# Nanobody design against an annelid IRF tryptophan pentad repeat protein

The target, an IRF tryptophan pentad repeat domain-containing protein from Annelida (possibly a single domain of it): MLLRPWLELHLETGDVPGLEWVDRSRSMFRILWKHRSKGNWTSLHGAVFVEWAKNTGRYSDNMDSRPNYAHLKTRLRCAINKAPDIEEVESLTNMRAYEPFKVYKFLPKPG

The starting binder, a 113-residue nanobody: DVQLVESGGGLVQPGGSLRLSCAASESIAGINQLAWYRQGPGEQRELVAVISSSGTPRYADSVKGRFTISRDNAKNMVYLLMSNLRPEDTAVYYCNRYLGDPWGQGTQVTVSS

In silico complex, binder last:
Amino acid sequence: MLLRPWLELHLETGDVPGLEWVDRSRSMFRILWKHRSKGNWTSLHGAVFVEWAKNTGRYSDNMDSRPNYAHLKTRLRCAINKAPDIEEVESLTNMRAYEPFKVYKFLPKPG
Amino acid sequence: DVQLVESGGGLVQPGGSLRLSCAASESIAGINQLAWYRQGPGEQRELVAVISSSGTPRYADSVKGRFTISRDNAKNMVYLLMSNLRPEDTAVYYCNRYLGDPWGQGTQVTVSS
């Protein structure tokens, strides 16, 4: 599944911890963006990165003892950065929050 | 703004069970993700369980298989059923949404051998 359809599916179902809409119009969403080294970090903070990696065939539950969360986080970051229809809303991003997060918006698709 | 009030904490022996409740001031049917957090003595608040609007739960590894999060949209309630409790589960427990501020008072759970 491509990135934007994948995001829209999981934003609708709410089944990925830390991935959710931030506005009523469903145009802006946030992603939990906590560094693995933080003392209150749990696997729920890495769920979005693991689920994206599963969607792209880059990860499975059956082999690895622990995910490389930093690598999986980088993969999602790169996918978002390459997406022409997704833009960070830096004014709403809060990396100093108790649960650090980035906010993004969907741009209108061409045509 | 939805206000969330936690209750149901108490003193329990290791191996015991306890059910926490979280009462919302408004309808929670439109809130996509609701969560329980906990803060142990001298520790930062940590996320322990999340439940989606459809009722799909997810758990931190430390509580998986022992805790059950549920939500009752009709009663505007979120619950955390804790089983097989351990001393390291001792904490103030908070109910909140990921977008939510402020935090409530929390409810104290103490697991004492």

The site on the target centred on a loop from Gly14 to Glu20. Around it lay strand residues Arg30, Leu32 and Phe101, a stretch from Asn40 to His45, the helical Glu51, and a loop bearing Tyr98 and Glu99. The starting nanobody met the central loop with all three CDRs, while its framework lay against the Asn40 stretch and the Tyr98 loop. Residues are numbered sequentially along each chain, not by an antibody scheme.

All structures and binding outcomes here were computed, with no affinity measurements behind them. Each candidate carried one change and was compared with the current lead, initially the starting nanobody.

## D101G

With D101G in CDR3, the candidate outperformed the starting design in silico and became the current lead. Neither aspartate nor glycine made lasting contact with the target, so the benefit was presumably indirect, perhaps from a more flexible loop or the removal of a charge. Binder Tyr37 gained packing on target Tyr98, and binder Leu99 on target Gly18. Less favorably, binder Arg97 approached the like charge of target Arg30, and binder Arg45 and Ser52 each lost a contact.

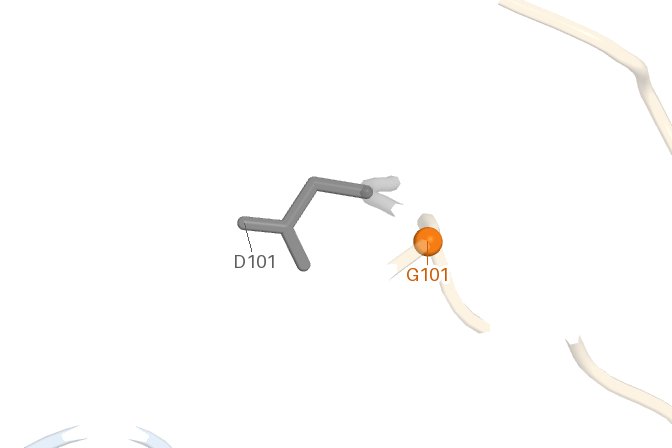
D101G, with no target residue near enough to draw; close-ups show the old side chain in gray, the new one in orange and target residues in blue. Here and below, any dashes link polar atoms that lie close in one sampled model; only those that persist from model to model count as bonds in the text.

## Q33Y

Q33Y in CDR1 was predicted to be very harmful. Gln33 had hydrogen-bonded to the backbone of target Gly14, Val16, Gly18 and Leu19 while resting against Pro17. With tyrosine, the complex could not be modelled reliably. A glutamine amide both donates and accepts hydrogen bonds in a compact space, which a bulky ring probably could not reproduce.

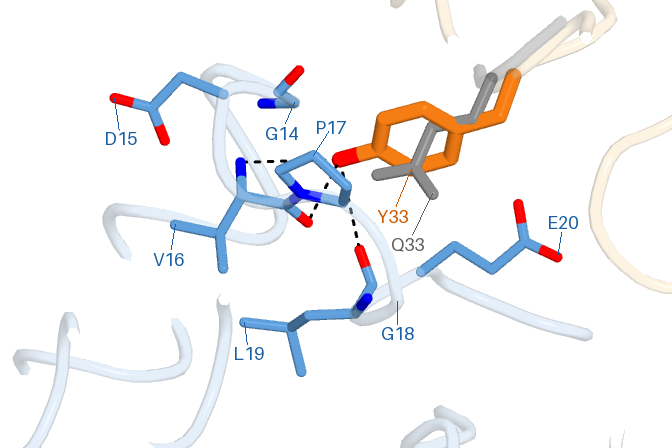
Q33Y beside the target loop from Gly14 to Glu20.

## S52Y

The predicted effect of S52Y in CDR2 was strongly negative. Ser52 had only grazed target Gly14 and Asp15, and the tyrosine candidate found no dependable binding mode. That light contact may have marked a tight spot with little room for a ring.

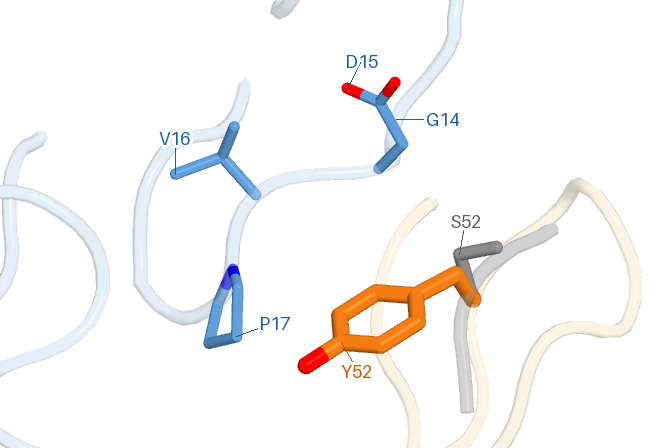
S52Y near target Gly14, Asp15, Val16 and Pro17.

## L99I

The candidate with L99I in CDR3 underperformed the current lead in silico. Isoleucine retained leucine's packing on target Gly18, Glu20, Arg30 and Leu32, along with the backbone hydrogen bond to Arg30. It also reached target Phe101, and binder Tyr98 gained a hydrogen bond to the backbone of target Leu44. These added contacts left the setback unexplained.

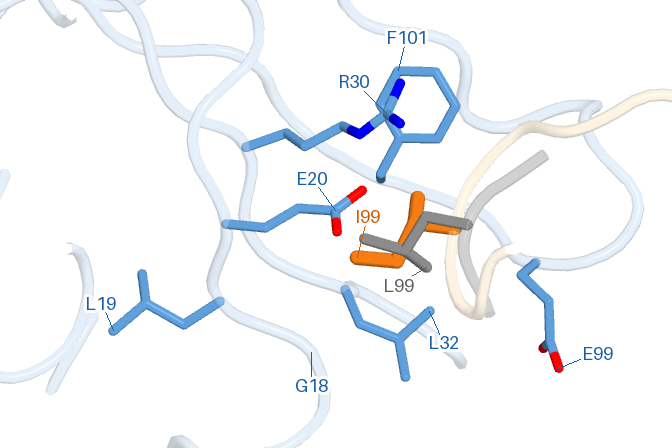
L99I among target Gly18, Glu20, Arg30, Leu32 and Phe101.

## R58E

R58E in CDR2 had a large negative predicted effect. Arg58 had formed a salt bridge with target Glu51, hydrogen-bonded to the backbone of Asp15, and lain against Pro17 and Leu44. The glutamate candidate could not be placed with confidence, plausibly because it brought a negative charge to an already acidic patch.

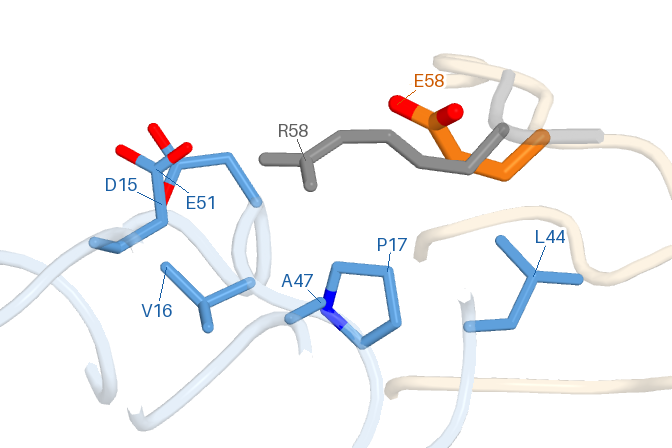
R58E with target Asp15, Pro17, Leu44 and Glu51.

## Q33K

Lysine at CDR1 position 33, Q33K, was predicted to be highly harmful, and no trustworthy complex emerged. Lysine's amine can donate hydrogen bonds but cannot accept them, so it was probably a poor substitute for the amide that had held the backbone of the target's central loop.

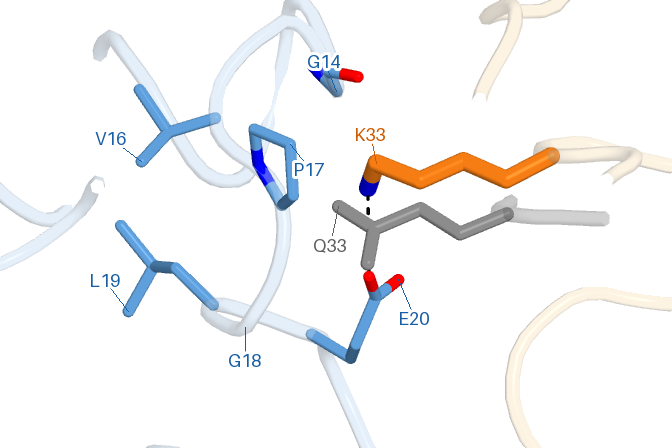
Q33K facing target Gly14, Val16, Gly18 and Leu19.

## Q33R

The Q33R candidate underperformed badly in silico, leaving the binding mode uncertain. Arginine offers plenty of hydrogen-bond donors, but it is longer than glutamine and charged. Taken with tyrosine and lysine, it suggested that the target loop required a neutral polar group of about glutamine's size.

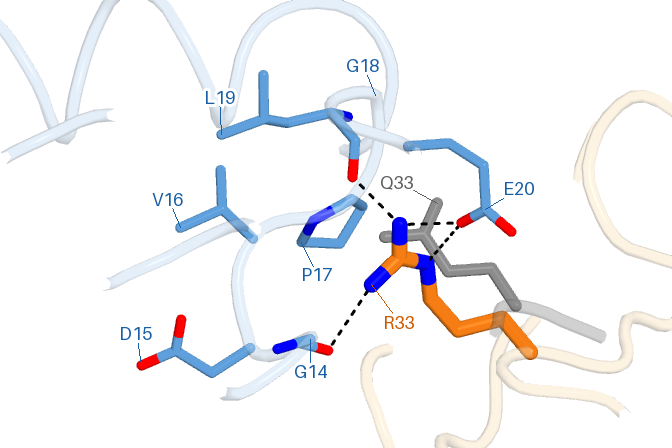
Q33R against target residues Gly14 to Glu20.

## R58Q

R58Q in CDR2 was predicted to be harmful. Glutamine still packed on target Pro17 and Leu44, but the salt bridge to Glu51 and the hydrogen bond to the Asp15 backbone were gone. Packing alone apparently could not replace them, although the neutral side chain cost less than glutamate had.

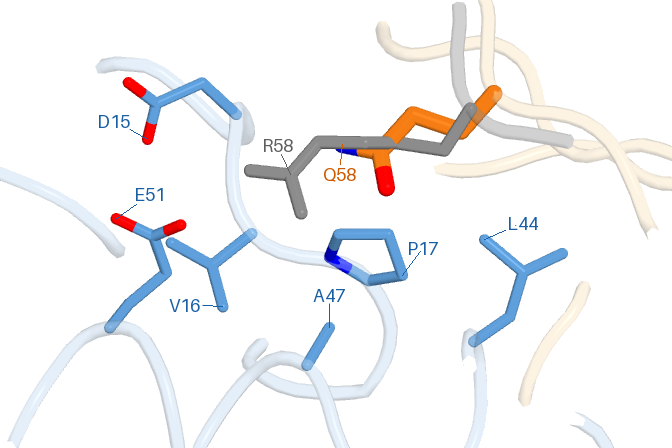
R58Q near target Asp15, Pro17, Leu44 and Glu51.

## S52N

For S52N in CDR2, the predicted effect was negative. Where serine had scarcely met the target, asparagine packed on Gly14 and hydrogen-bonded to its backbone. The new contacts did not account for the result, though even a modest increase in size may have crowded this spot.

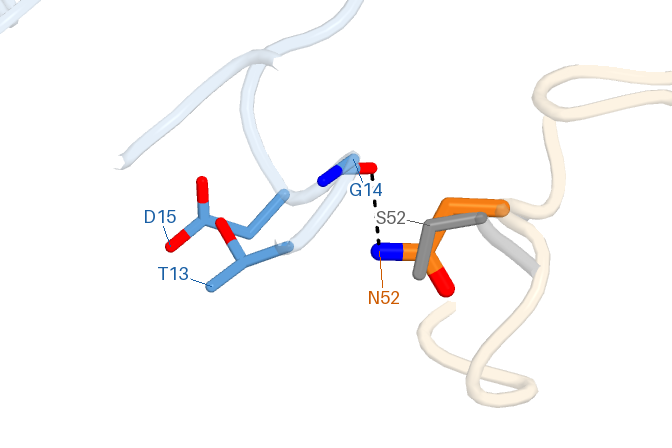
S52N next to target Thr13, Gly14 and Asp15.

## S52R

Placing arginine at the same position, S52R, made the candidate underperform by a wide margin in silico. Serine's faint contact with target Gly14 and Asp15 gave way to a complex with no reliable arrangement. A positive charge might seem suited to Asp15, but bulk probably outweighed any attraction.

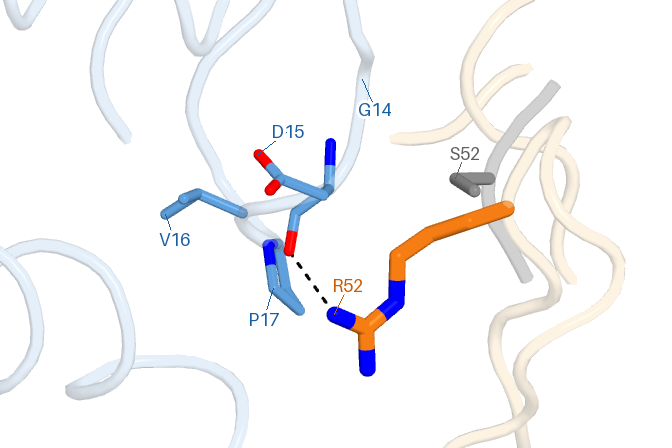
S52R alongside target Gly14, Asp15, Val16 and Pro17.

## Y98M

The Y98M candidate, altered in CDR3, greatly outperformed the current lead in silico and replaced it. Tyrosine had packed on target Pro17, Gly18, Leu32 and Glu99, whereas methionine touched only the first two. Binder Arg45 recovered its backbone hydrogen bond to target Asn40 and binder Ser52 settled back on target Gly14, while binder Arg58 left target Leu44. A slimmer, flexible hydrophobic side chain may have let the rest of the nanobody seat better.

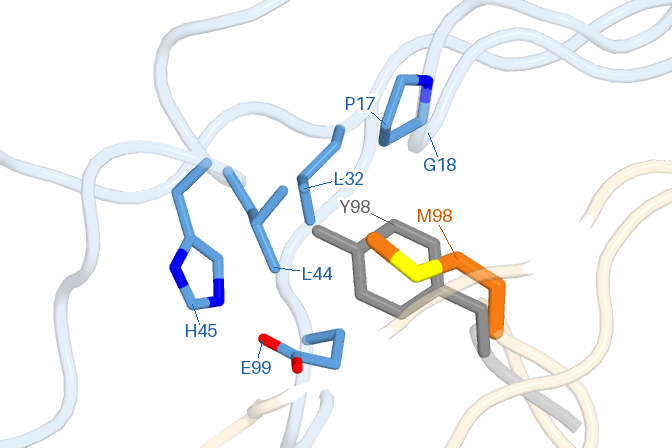
Y98M surrounded by target Pro17, Gly18, Leu32 and Glu99.

## S52K

S52K in CDR2 was predicted to be severely harmful. Ser52 packed on target Gly14 in the current lead, and with lysine no convincing complex was modelled. Every replacement tried here was larger than serine and every one fared worse, consistent with limited space against the target loop.

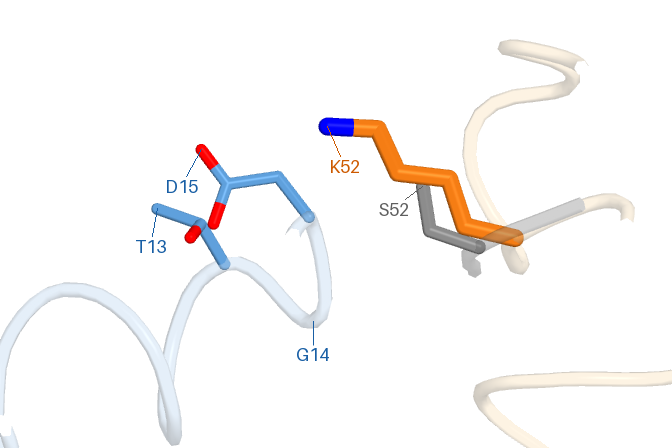
S52K close to target Thr13, Gly14 and Asp15.

## A29S

A29S in CDR1 was predicted to be harmless, but it offered no advantage and was not kept. Neither residue engaged the target consistently, which probably explains the tolerance. Elsewhere, binder Ala60 gained packing on target Thr42 and binder Asp61 a hydrogen bond to target Ser43, without shifting the outcome.

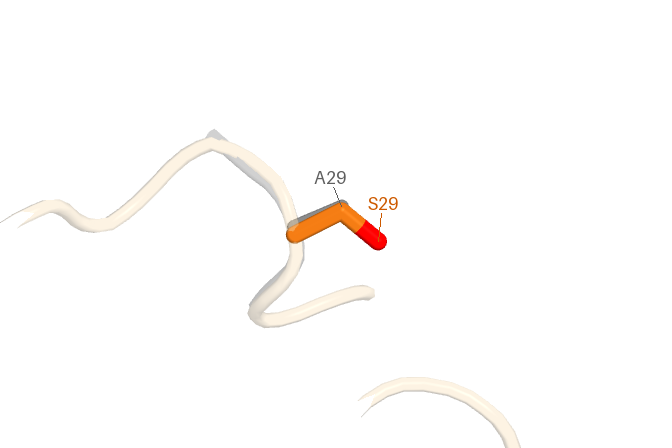
A29S, with no target residue within drawing range.

## M98A

Trimming CDR3 with M98A had a negative predicted effect. Alanine lost methionine's contacts with target Pro17 and Gly18, and neighboring binder Leu99 lost its backbone hydrogen bond to target Arg30. New framework contacts from binder Glu46 and Leu47 around target Asn40 and Thr42 did not compensate. Position 98 seemed to need enough side chain to support the loop, though less bulk than tyrosine.

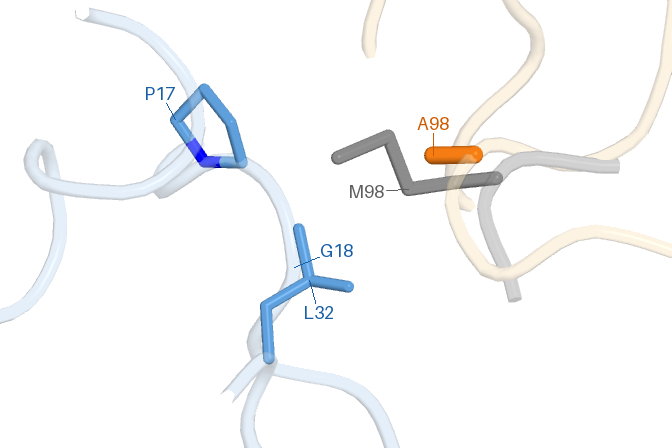
M98A opposite target Pro17, Gly18 and Leu32.

## L99S

The predicted effect of L99S in CDR3 was neutral, and leucine stayed. Serine merely brushed target Glu20 and Arg30, giving up leucine's packing and backbone hydrogen bond, and binder Met98 came away from target Pro17 and Gly18. However, binder Arg97 moved away from target Arg30, binder Gln33 reached target Glu20, and binder Ala60 and Asp61 engaged target Thr42 and Ser43. The gains and losses may have cancelled.

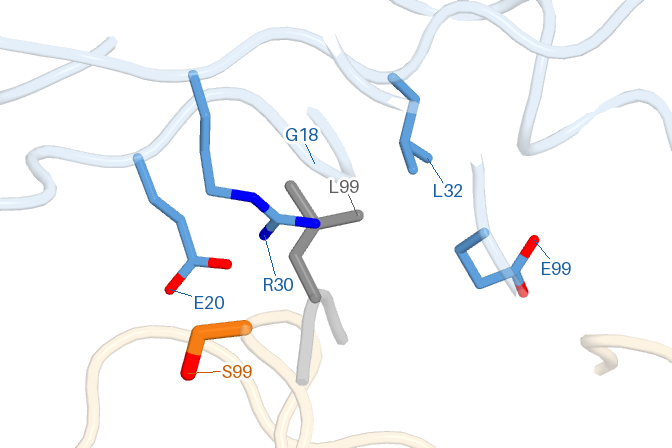
L99S with target Gly18, Glu20, Arg30 and Leu32.

## Y59K

The Y59K candidate, altered in CDR2, performed on a par with the current lead in silico and was not carried forward. Tyrosine had skimmed target Ser43 and Leu44, and lysine skimmed only Leu44. So peripheral a position apparently tolerated a very different side chain.

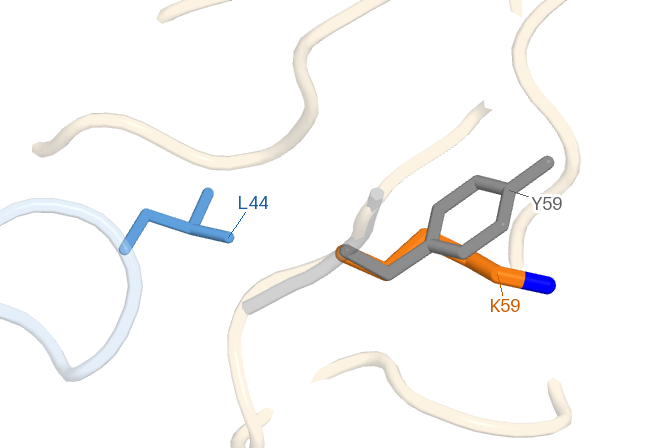
Y59K beside target Leu44.

## R58D

R58D in CDR2 was predicted to be very harmful. Aspartate packed on target Leu44 but lost arginine's links to Asp15, Pro17 and Glu51. Binder Val50 picked up target Pro17 and Leu44, while binder Ser52 slipped off target Gly14. The series at position 58 fitted an electrostatic explanation, with positive best, neutral worse and both acidic residues far worse.

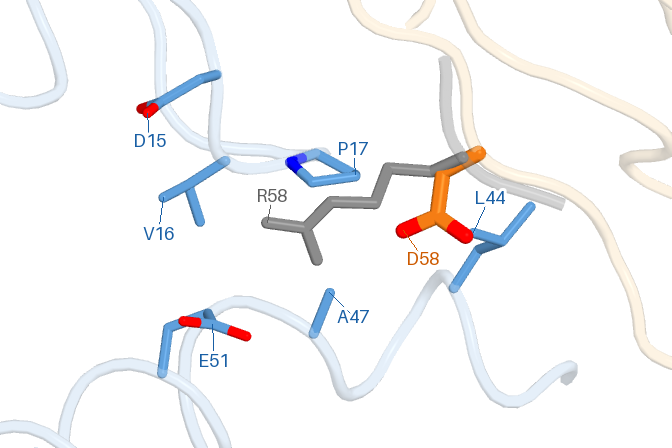
R58D near target Asp15, Pro17, Leu44 and Glu51.

## L99T

L99T in CDR3 made no appreciable difference in silico, so the current lead stood. Threonine kept only the packing on target Arg30, and binder Met98 lost target Gly18. As with serine, binder Arg97 withdrew from target Arg30 and small contacts appeared elsewhere, here from binder Gln33, Val50 and Ala60. Because threonine is β-branched like isoleucine, branching alone could not explain the earlier L99I result.

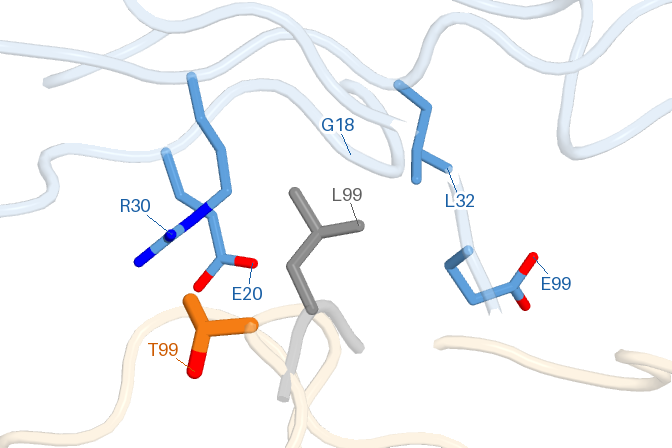
L99T facing target Gly18, Glu20, Arg30 and Leu32.

## L99Y

L99Y in CDR3 was predicted to be helpful, and this candidate became the current lead. Tyrosine kept leucine's packing on target Gly18, Glu20, Arg30 and Leu32 and extended it to Glu99 and Phe101. The backbone hydrogen bond to Arg30 was replaced by hydrogen bonds to the backbone of Gly18 and Leu32. Binder Glu46 and Leu47 gained contacts around target Asn40 and Thr42, while binder Met98 left target Pro17 and Gly18. Since isoleucine had also reached Phe101 without benefit, the advantage probably came from combining a broad ring with new hydrogen bonds.

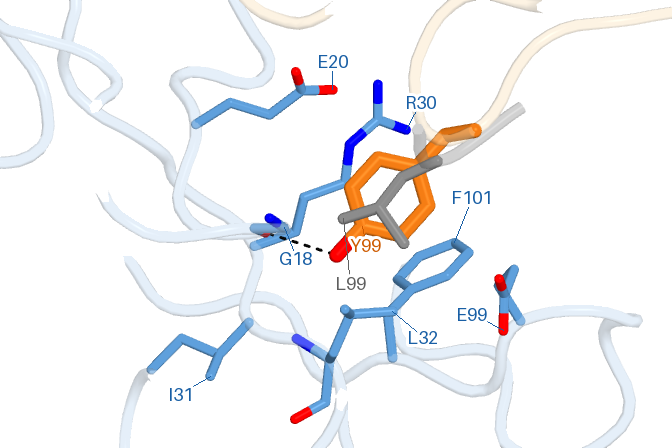
L99Y amid target Gly18, Glu20, Arg30, Leu32, Glu99 and Phe101.

## The final design

The best design overall carried D101G, Y98M and L99Y, all in CDR3. It far outperformed the starting nanobody in silico, and its interface was modelled with confidence.

Its sequence: DVQLVESGGGLVQPGGSLRLSCAASESIAGINQLAWYRQGPGEQRELVAVISSSGTPRYADSVKGRFTISRDNAKNMVYLLMSNLRPEDTAVYYCNRMYGGPWGQGTQVTVSS

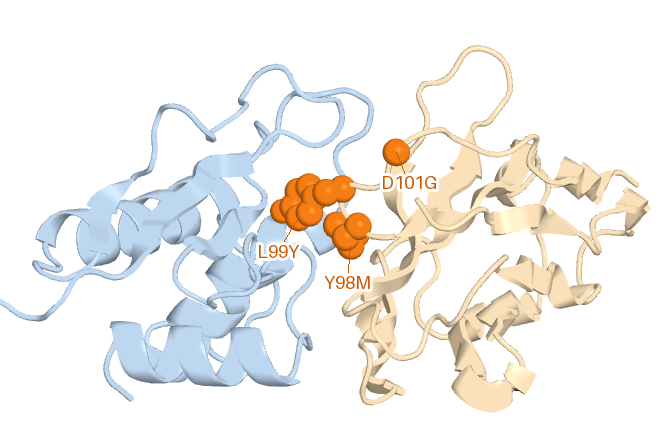
The whole final complex, with the target in pale blue, the binder in pale orange and side chains that differ from the start as orange spheres.

## What this target wants from a binder

The predictions favored three features around the target's central loop. Binder position 33 called for glutamine, hydrogen-bonding to the backbone of target Gly14, Val16, Gly18 and Leu19. Binder position 58 called for arginine, bridging the Asp15 backbone and Glu51 of the target. Binder position 52 did best with a small serine against target Gly14.

In CDR3, the models preferred a flexible, medium-sized hydrophobic residue at position 98, where methionine finally rested on target Leu32. At 99 they preferred tyrosine, spanning the target's central loop and neighboring strands, although small polar residues matched leucine. Glycine was favored over aspartate at 101, despite making no lasting contact.

Binder framework residues Tyr37, Gln44 to Leu47, Ala60, Asp61 and Trp103 completed the modelled interface, covering the target's Asn40 to His45 stretch, Tyr98 and Glu99. They were never varied, so their preferences remained unknown.

The predictions argued against bulky or positively charged residues at binder position 33, larger side chains at 52, loss or especially reversal of the charge at 58, alanine at 98 and isoleucine at 99. Extra contacts alone were no guarantee of better predicted binding.